The target is a DUF5069 domain-containing protein from Planctomycetota, possibly just one domain of the full protein. The site is a mostly helical surface with adjoining loops, and the binder is a 125-residue nanobody.

Target sequence: MPRRQLRERFEALARTWRNECRFSSSMTEIAMHPAYQQIIGMGRDAVEFLLQELDRQPDHWFWALCAITGEDPVPPEDKGDLAAMAKVWLHWGKEHHYV

Starting nanobody: QVQLVESGGGSVQAGGSLRLSCAASGNISNIFAMGWFRQGPGKEREGVASIVRRDGSTYYTDSVKGRFTISQDNAKNTIYLQMNSLKPEDTAMYFCAGFEGREDGGFLSLGRVYWGRGTQVTVSS

Backbone model:
């Protein structure tokens, strides 16, 4: 699939997820939302897009990155701190040539 | 180590029904949720349905709502997908997924996704 079509699909899914989860305080509902699940289904094609979204605006993309890559680079002390977790994943992305 | 084994795939005519099963084994204590993804010919893998093991909450993609039902039997560490009113568009390899996760003071720490090998579903017109 062309890169432009992949980006458009990702952006549409992310928009749907944000719109439907904006009032949720449940991490389960956020992570298990169908649009979020579709992003996980995109696999490694979504990694650059997820990292770009973290760079633009820290958000709950960390599970999708873990699910897709199989990695968990965030140290225990940073868990729950969106800004710190985003910095860790962006560093990981640079090391692995996604950003 | 988690192993997921799907069964129940097959061929059926449009309007028919199939029931998929996925049995989980191994170190399953950290599996927070399970679900089904599918991949049709020339398509990306897409989520179909998922269920949270602790409370039974279910989630469905729009294209299957009202036709598919996910359920679980936690005594057998098994999930099911009842697929009714099947359409040719439902033709795909169906994969079981196990979502590793752990709750930490109200924060859900998720890990990797474990994948089954898949079971083929073919719906002919």
């Amino acid at each position: 699939m062309p890169r432009r079509q992949l980006r458009e699909r990702f952006e549409a899914l992310a928009r749907t997820w944000r719109n439907e989860c904006r009032f949720s305080s449940s991490m389960t509902e956020i992570a298990m939302h169908p649009a979020y699940q579709q992003i996980i289904g995109m696999g490694r094609d979504a990694v650059e897009f997820l990292l770009q979204e973290l760079d633009r605006q820290p958000d709950h993309w960390f599970w999708a990155l873990c699910a897709i890559t199989g990695e968990d680079p965030v140290p225990p002390e940073d868990k729950g701190d969106l800004a710190a977790m985003a910095k860790v994943w962006l560093h990981w992305g640079k090391e692995h040539h996604y950003v | 180590q988690v192993q997921l084994v799907e069964s129940g795939g097959g061929s059926v005519q449009a309007g028919g029904s199939l029931r998929l099963s996925c049995a989980a084994s191994g170190n399953i204590s950290n599996i927070f949720a399970m679900g089904w993804f599918r991949q049709g010919p020339g398509k990306e893998r897409e989520g179909v349905a998922s269920i949270v093991r602790r409370d039974g909450s279910t989630y469905y993609t729009d294209s299957v709502k009202g036709r598919f039902t996910i359920s679980q039997d936690n005594a057998k560490n098994t999930i099911y997908l009842q697929m009714n009113s099947l359409k040719p568009e439902d033709t795909a390899m169906y994969f079981c997924a196990g979502f590793e996760g752990r709750e930490d003071g109200g924060f859900l720490s998720l890990g990797r996704v474990y994948w089954g090998r898949g079971t083929q579903v073919t719906v002919s017109s």

Every structure and binding effect here is computed, not measured. Numbering runs sequentially along each chain, with no antibody scheme. Each design edits the parent, meaning the best nanobody so far.

## Design 1: Ala33Ser/Gly111Pro

Q: Ala33 in CDR1 rests on target Met32, while Gly111 in CDR3 grazes target Trp63, Cys66 and Ala67. What do serine and proline do here?

A: They bring a large predicted loss, with no reliable bound structure. Proline may restrict a backbone that needs glycine's freedom, though the serine could also contribute.

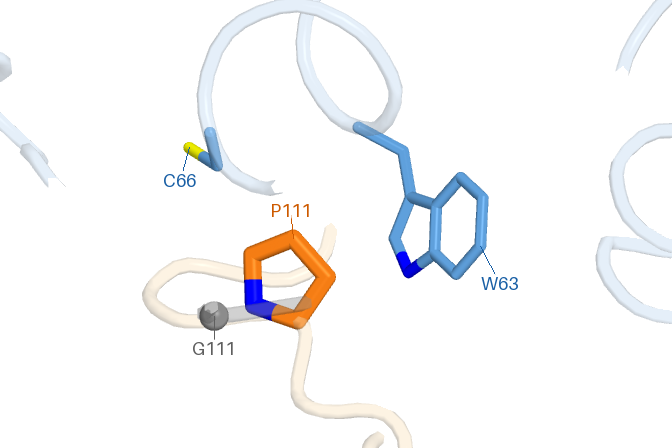
Gly111Pro near target Trp63 and Cys66, with the old residue gray, the new one orange and the target's residues blue. In every panel, a dashed line is a polar contact in that particular model; the description keeps to bonds found in a majority of the models.

## Design 2: Asn30Gly/Phe107Tyr/Leu110Gly

Q: Asn30 in CDR1 has no lasting contact. In CDR3, Phe107 lies against target Gly80, and Leu110 against target Trp63. How do two glycines and a tyrosine fare?

A: Predicted affinity increases, and this becomes the parent. Tyr107 covers target Lys79, Gly80 and Met85, Gly110 skims target Asp72, and Gly30 stays uninvolved. Elsewhere, binder Phe32 and the Glu100 backbone engage target Trp63, and binder Val52 meets target Thr28. Removing the leucine may let the loops settle around the tryptophan.

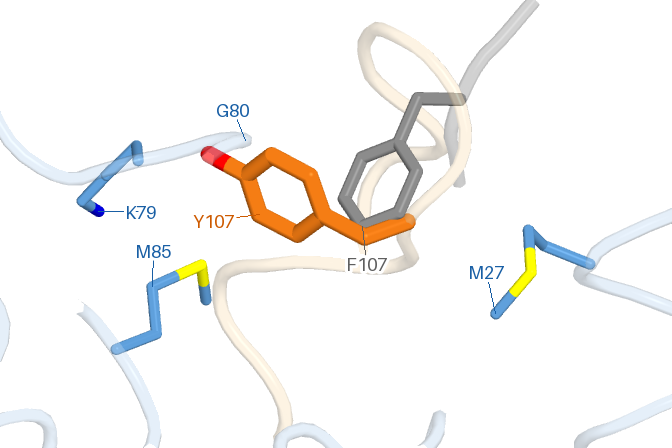
Phe107Tyr near target Lys79, Gly80 and Met85, with the old binder overlaid on the new pose.

## Design 3: Phe99Leu/Gly111Asp

Q: Phe99 in CDR3 contacts target Met32, Gln37 and Trp63, and Gly111 still brushes the target's Trp63 helix. What follows from leucine and aspartate?

A: The design ranks far lower and cannot be placed confidently. Leucine may underfill the aromatic ring's space, or aspartate may push a charge against a nonpolar surface.

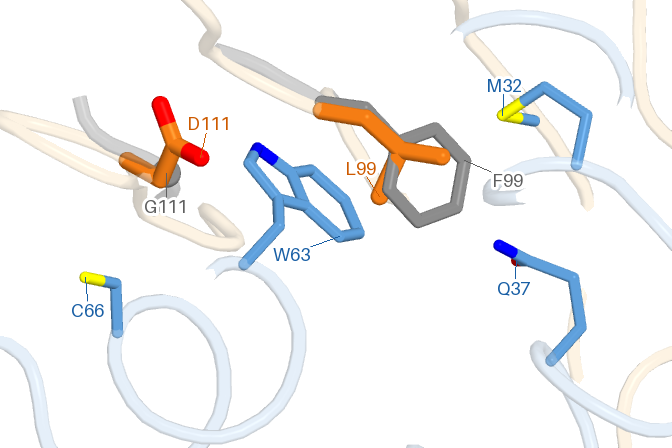
Phe99Leu/Gly111Asp overlaid on the parent's pose, with target Met32, Gln37, Trp63 and Cys66.

## Design 4: Gly106Val/Ser109Phe

Q: In CDR3, Gly106 lightly touches target Met27 and His60, as Ser109 does target Trp63. What does hydrophobic bulk do?

A: It is computed to be unfavorable. Phe109 reaches target Lys79, but Val106 has no steady partner and binder Tyr107 loses target Lys79 and Gly80. The new ring may displace the tyrosine.

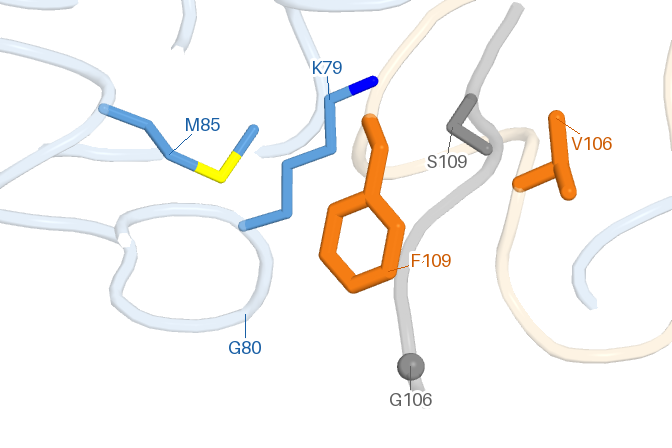
Gly106Val/Ser109Phe with target Lys79, Gly80 and Met85.

## Design 5: Gly105Ser/Val113Ile

Q: Gly105 makes no stable contact, and Val113 sits on target Ala67. Does enlarging these CDR3 residues a little matter?

A: The design ranks higher and becomes the parent. Ile113 keeps target Ala67 and adds Trp63, while Ser105 remains unengaged. Extra nonpolar packing is a plausible cause, although serine could also influence the loop's shape.

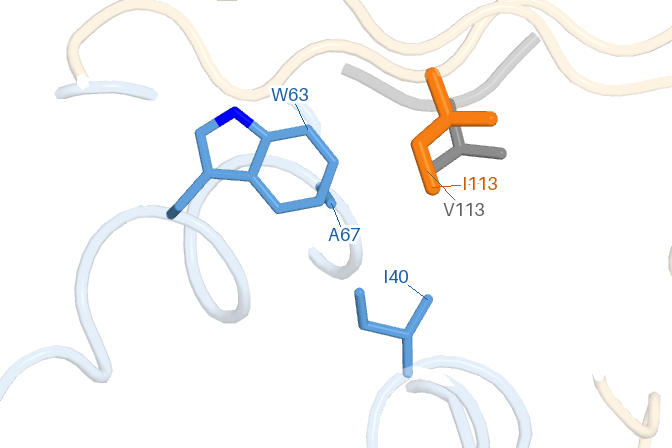
Val113Ile with target Ile40, Trp63 and Ala67.

## Design 6: Phe99Gly/Tyr107Phe/Gly111Ile

Q: Phe99 spans target Met32, Gln37 and Trp63, and Tyr107 covers target Lys79, Gly80 and Met85. Gly111 now shares a backbone hydrogen bond with target Ala67. What if all three change?

A: Predicted affinity decreases sharply, and no trustworthy pose emerges. Deleting the ring at 99 probably leaves a cavity, and isoleucine may crowd the close backbone approach at 111.

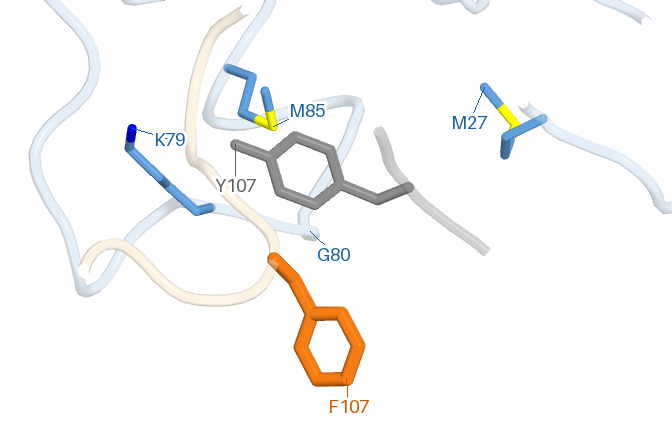
Tyr107Phe overlaid on the parent's pose, near target Lys79, Gly80 and Met85.

## Design 7: Glu103Trp/Tyr107Leu

Q: Glu103 in CDR3 leans on target Met27 and hydrogen-bonds to its backbone. Tyr107 holds target Lys79, Gly80 and Met85. How do tryptophan and leucine compare?

A: The ranking is essentially unchanged, so the parent stays. Trp103 grazes target Met27 and Thr28, and Leu107 meets target Gly80 and Leu82. Binder Arg102 gains a salt bridge to target Asp72 while binder Gly111 loses its hydrogen bond, so the changes may cancel.

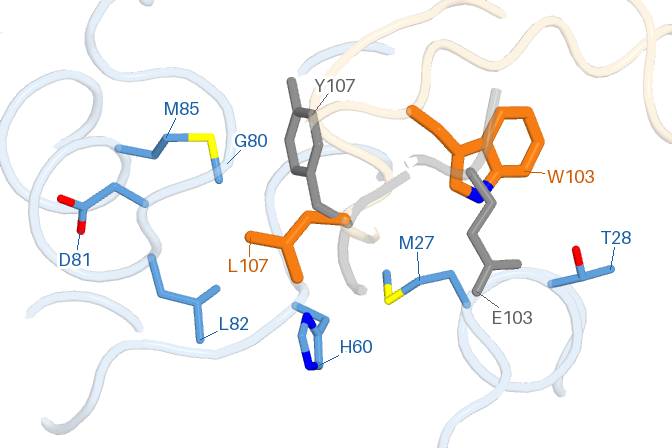
Glu103Trp/Tyr107Leu with target Met27, Thr28, Gly80 and Leu82.

## Design 8: Tyr107Val/Leu108Phe

Q: Tyr107 lies on target Lys79, Gly80 and Met85, and its neighbor Leu108 on target Met27 and Trp63. What if the aromatic ring moves one position along?

A: The swap is predicted to weaken binding. Phe108 adds target Ala31, but Val107 drops target Lys79. Binder Ala33 and framework Glu44 also lose packing, suggesting that the whole nanobody shifts.

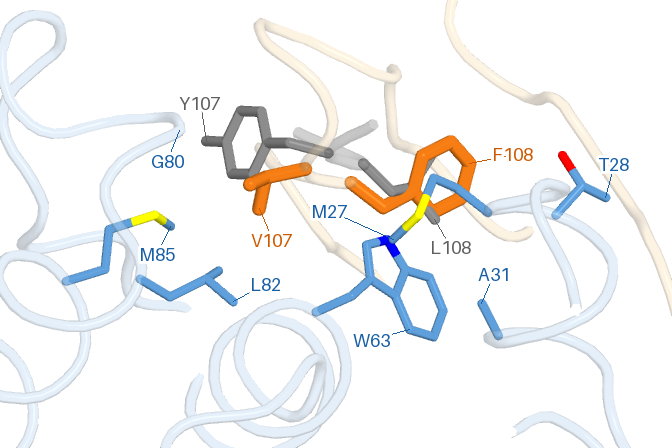
Tyr107Val/Leu108Phe with target Met27, Ala31, Trp63, Gly80 and Met85.

## Design 9: Glu103Trp/Ile113Leu

Q: Glu103 contacts target Met27, and Ile113 touches target Trp63 and Ala67. How does tryptophan at 103 do alongside leucine at 113?

A: The pair gives a predicted gain and is carried forward. Trp103 rests on target Met27, and Leu113 on target Ala67. Binder Arg102 forms a salt bridge with target Asp72, and binder Asp104 meets target Lys79.

Binder Tyr107 leaves target Lys79 and Gly80 to nestle among Met27, His60, Phe62, Leu82 and Met85, hydrogen-bonding to His60. This rearrangement may outweigh the loss of binder Gly111's hydrogen bond. Design 7 also has Trp103 but lacks this tyrosine and Leu113, so context appears to matter.

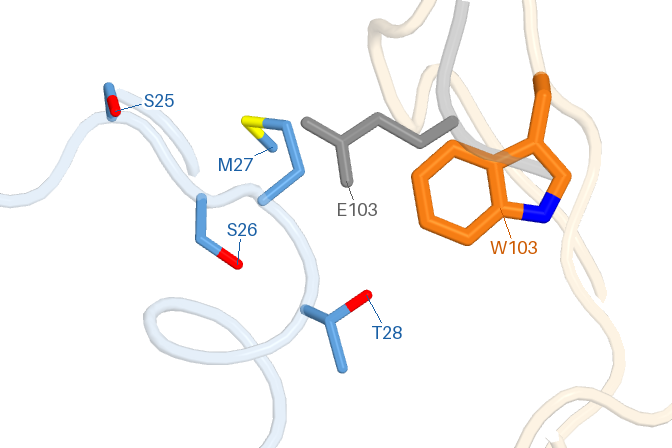
Glu103Trp beside target Ser25, Ser26, Met27 and Thr28.

## Design 10: Tyr59Phe/Arg102Tyr/Tyr107Phe

Q: Tyr59 in CDR2 touches target Met32, Arg102 pairs with target Asp72 near the positive Lys79, and Tyr107 hydrogen-bonds to target His60. What happens when both tyrosines lose their hydroxyls and arginine turns aromatic?

A: The design ranks lower. Phe59 adds target Glu29, but Tyr102 only skims target Asp72. Phe107 contacts target His60, Gly80 and Leu82 without the hydrogen bond. The missing polar links are a likely cost.

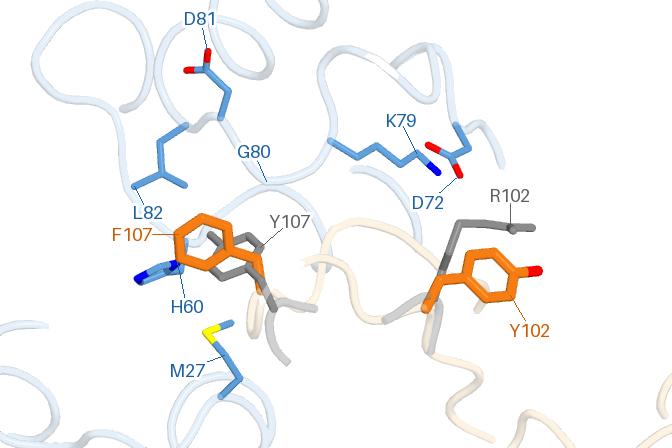
Arg102Tyr/Tyr107Phe with target His60, Asp72, Lys79 and Leu82.

## Design 11: Phe32Ile/Tyr107Pro/Leu113Glu

Q: Phe32 in CDR1 bridges target Thr28, Met32 and Trp63. Tyr107 fills the pocket by target His60, and Leu113 covers target Ala67. What do isoleucine, proline and glutamate offer?

A: The result is a large predicted loss, without a dependable pose. Removing two rings, constraining the loop and putting a charge on a nonpolar patch could each contribute.

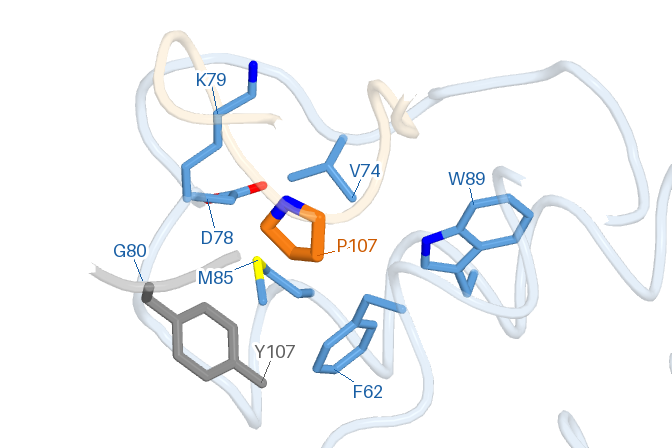
Tyr107Pro overlaid on the parent's pose, near target Phe62, Lys79, Gly80 and Met85.

## Design 12: Tyr59Phe/Asp104Glu

Q: Tyr59 sits against target Met32, and Asp104 in CDR3 against target Lys79. Do two conservative edits register?

A: Predicted affinity decreases. Phe59 keeps target Met32 and adds Glu29, while Glu104 still touches target Lys79. The contacts do not explain the loss.

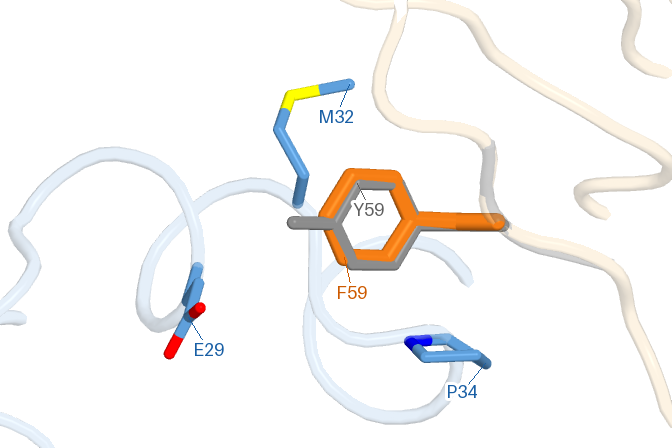
Tyr59Phe with target Glu29, Met32 and Pro34.

## Design 13: Phe32Leu/Leu113Gly

Q: Phe32 lies across target Thr28, Met32 and Trp63, and Leu113 meets target Ala67. What does trimming both do?

A: It is computed to be strongly unfavorable, and the complex has no convincing pose. Both edits remove nonpolar surface, probably loosening the fit around the target's Trp63 helix.

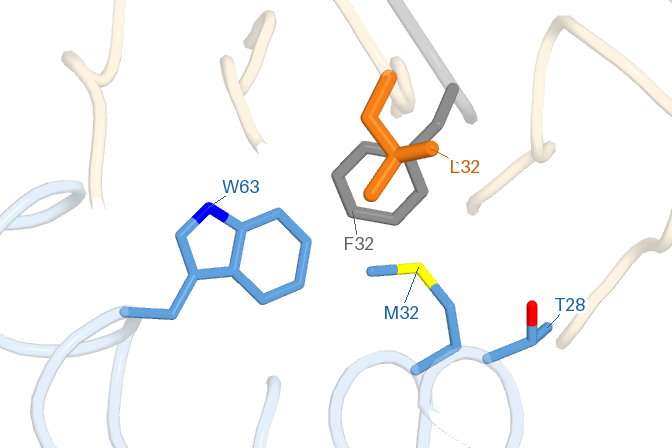
Phe32Leu with target Thr28, Met32 and Trp63.

## Design 14: Tyr59Phe/Tyr107Trp/Leu108Arg

Q: Tyr59 contacts target Met32, Tyr107 occupies the target's His60 pocket, and Leu108 touches target Met27 and Trp63. How do phenylalanine, a larger ring and a positive charge fare?

A: This design ranks far below the parent. Phe59 retains target Met32, but Trp107 and Arg108 make only glancing contacts, and binder Phe32 loses target Thr28 and Trp63. Tryptophan may be too large for the pocket, and arginine seems poorly suited to leucine's nonpolar seat.

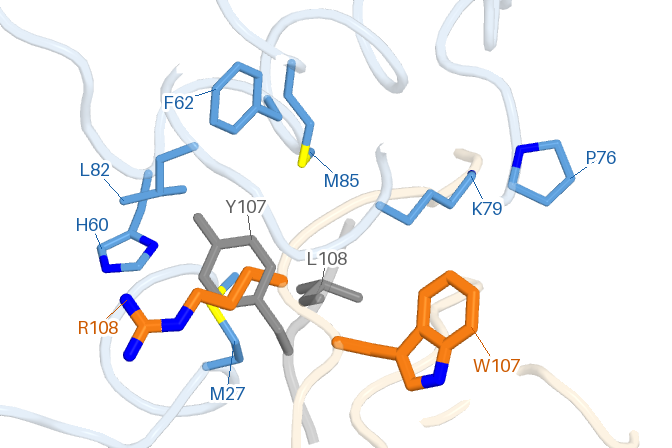
Tyr107Trp/Leu108Arg with target Met27, His60, Phe62, Leu82 and Met85.

## Design 15: Gly110Asp/Arg112Tyr

Q: In CDR3, Gly110 brushes target Trp63, Cys66 and Asp72, and Arg112 just reaches target Trp63. What comes of aspartate and tyrosine?

A: They are predicted to weaken binding greatly, leaving the pose uncertain. Asp110 could crowd the surface or repel target Asp72, though the tyrosine's share is unknown.

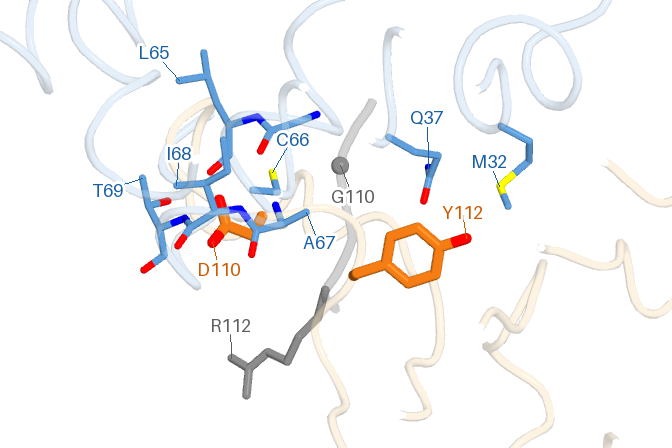
Gly110Asp/Arg112Tyr overlaid on the parent's pose, with target Met32, Gln37, Cys66 and Ala67.

## Design 16: Gly101Leu/Leu113Ile

Q: Gly101 in CDR3 grazes target Trp63, and Leu113 rests on target Ala67. What if 101 gains a side chain and 113 returns to isoleucine?

A: A predicted loss follows. Leu101 reaches target Ala31 and Trp63, and Ile113 contacts target Ile40, Trp63 and Ala67. However, binder Phe32, Val52 and Tyr107 lose target Trp63, Thr28 and Met27, respectively. Since Ile113 accompanies a gain in design 5, crowding by Leu101 seems the likelier cause.

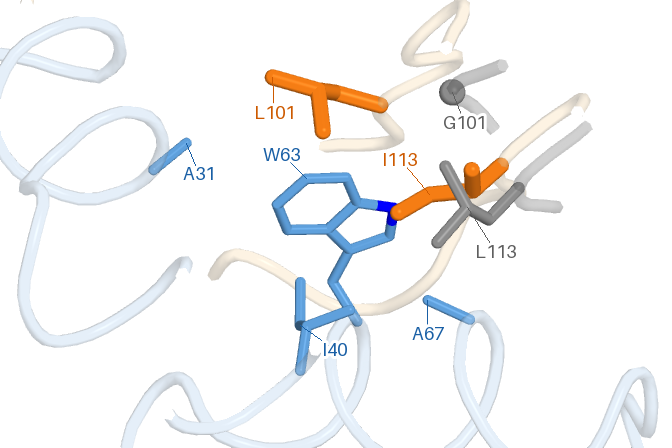
Gly101Leu/Leu113Ile with target Ala31, Ile40, Trp63 and Ala67.

## Design 17: Gly106Asp/Gly110Val

Q: Gly106 skims target Met27, while Gly110 lightly touches target Trp63, Cys66 and Asp72. What happens when both acquire side chains?

A: Predicted affinity decreases steeply. Asp106 finds no steady partner, and Val110 presses on target Asp72 and Lys79, which lose their links to binder Arg102 and Asp104. Valine may displace those partners, or the loop may need glycine's flexibility.

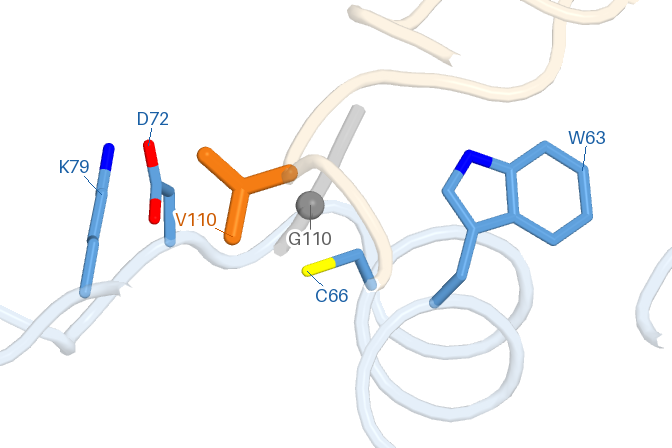
Gly110Val with target Trp63, Cys66, Asp72 and Lys79.

## Design 18: Tyr59Phe/Phe99Arg/Tyr107Ile

Q: Tyr59 touches target Met32, Phe99 contacts target Met32, Gln37 and Trp63, and Tyr107 sits in the target's His60 pocket. How does replacing all three turn out?

A: The design ranks far lower, with no reliable placement. Arginine would bring a charge into largely nonpolar surroundings, and isoleucine lacks tyrosine's ring and hydroxyl. Either could be responsible.

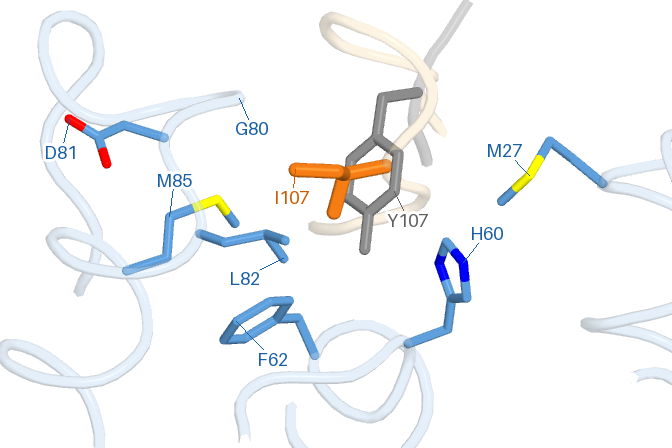
Tyr107Ile with target Met27, His60, Phe62, Leu82 and Met85.

## What this target wants

Design 9 is the best overall and ranks far higher than the start. It carries Asn30Gly/Glu103Trp/Gly105Ser/Phe107Tyr/Leu110Gly/Val113Leu.

Final nanobody: QVQLVESGGGSVQAGGSLRLSCAASGNISGIFAMGWFRQGPGKEREGVASIVRRDGSTYYTDSVKGRFTISQDNAKNTIYLQMNSLKPEDTAMYFCAGFEGRWDSGYLSGGRLYWGRGTQVTVSS

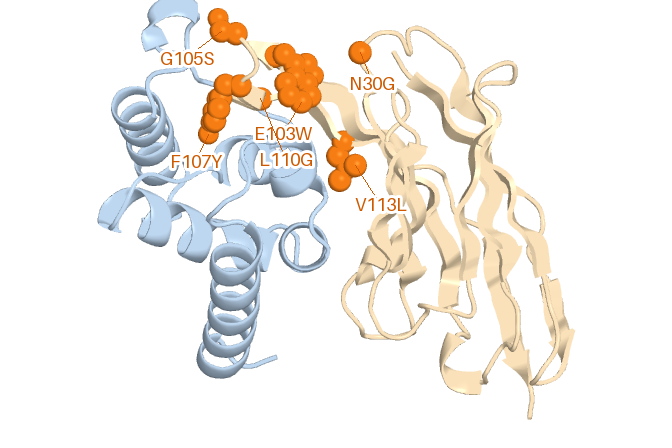
The final complex, with the target pale blue, the binder pale orange and side chains that differ from the start as orange spheres.

In this confidently modelled interface, the predictions favor nonpolar cover over target Met27, Met32, Trp63 and Ala67. The binder supplies it with aromatic Phe32, Tyr59, Phe99 and Trp103, plus aliphatic Leu108 and Leu113. At binder position 107 they favor tyrosine, which both fills a mostly hydrophobic pocket and hydrogen-bonds to target His60.

Polar links complete the fit. Binder Glu44 and Arg102 form salt bridges with target Arg9 and Asp72, respectively. Binder Thr61 and the Gly47 backbone hydrogen-bond to target Gln38, as the binder's Glu100 backbone does to target Trp63.

Because the edits come in groups, preferences at single positions remain inferences. Still, the predictions favor keeping glycine at binder positions 101, 106, 110 and 111, retaining the rings at 32 and 99, and avoiding charge at 99, 108 and 113. They also argue against extra bulk that gains a local contact at the expense of established ones.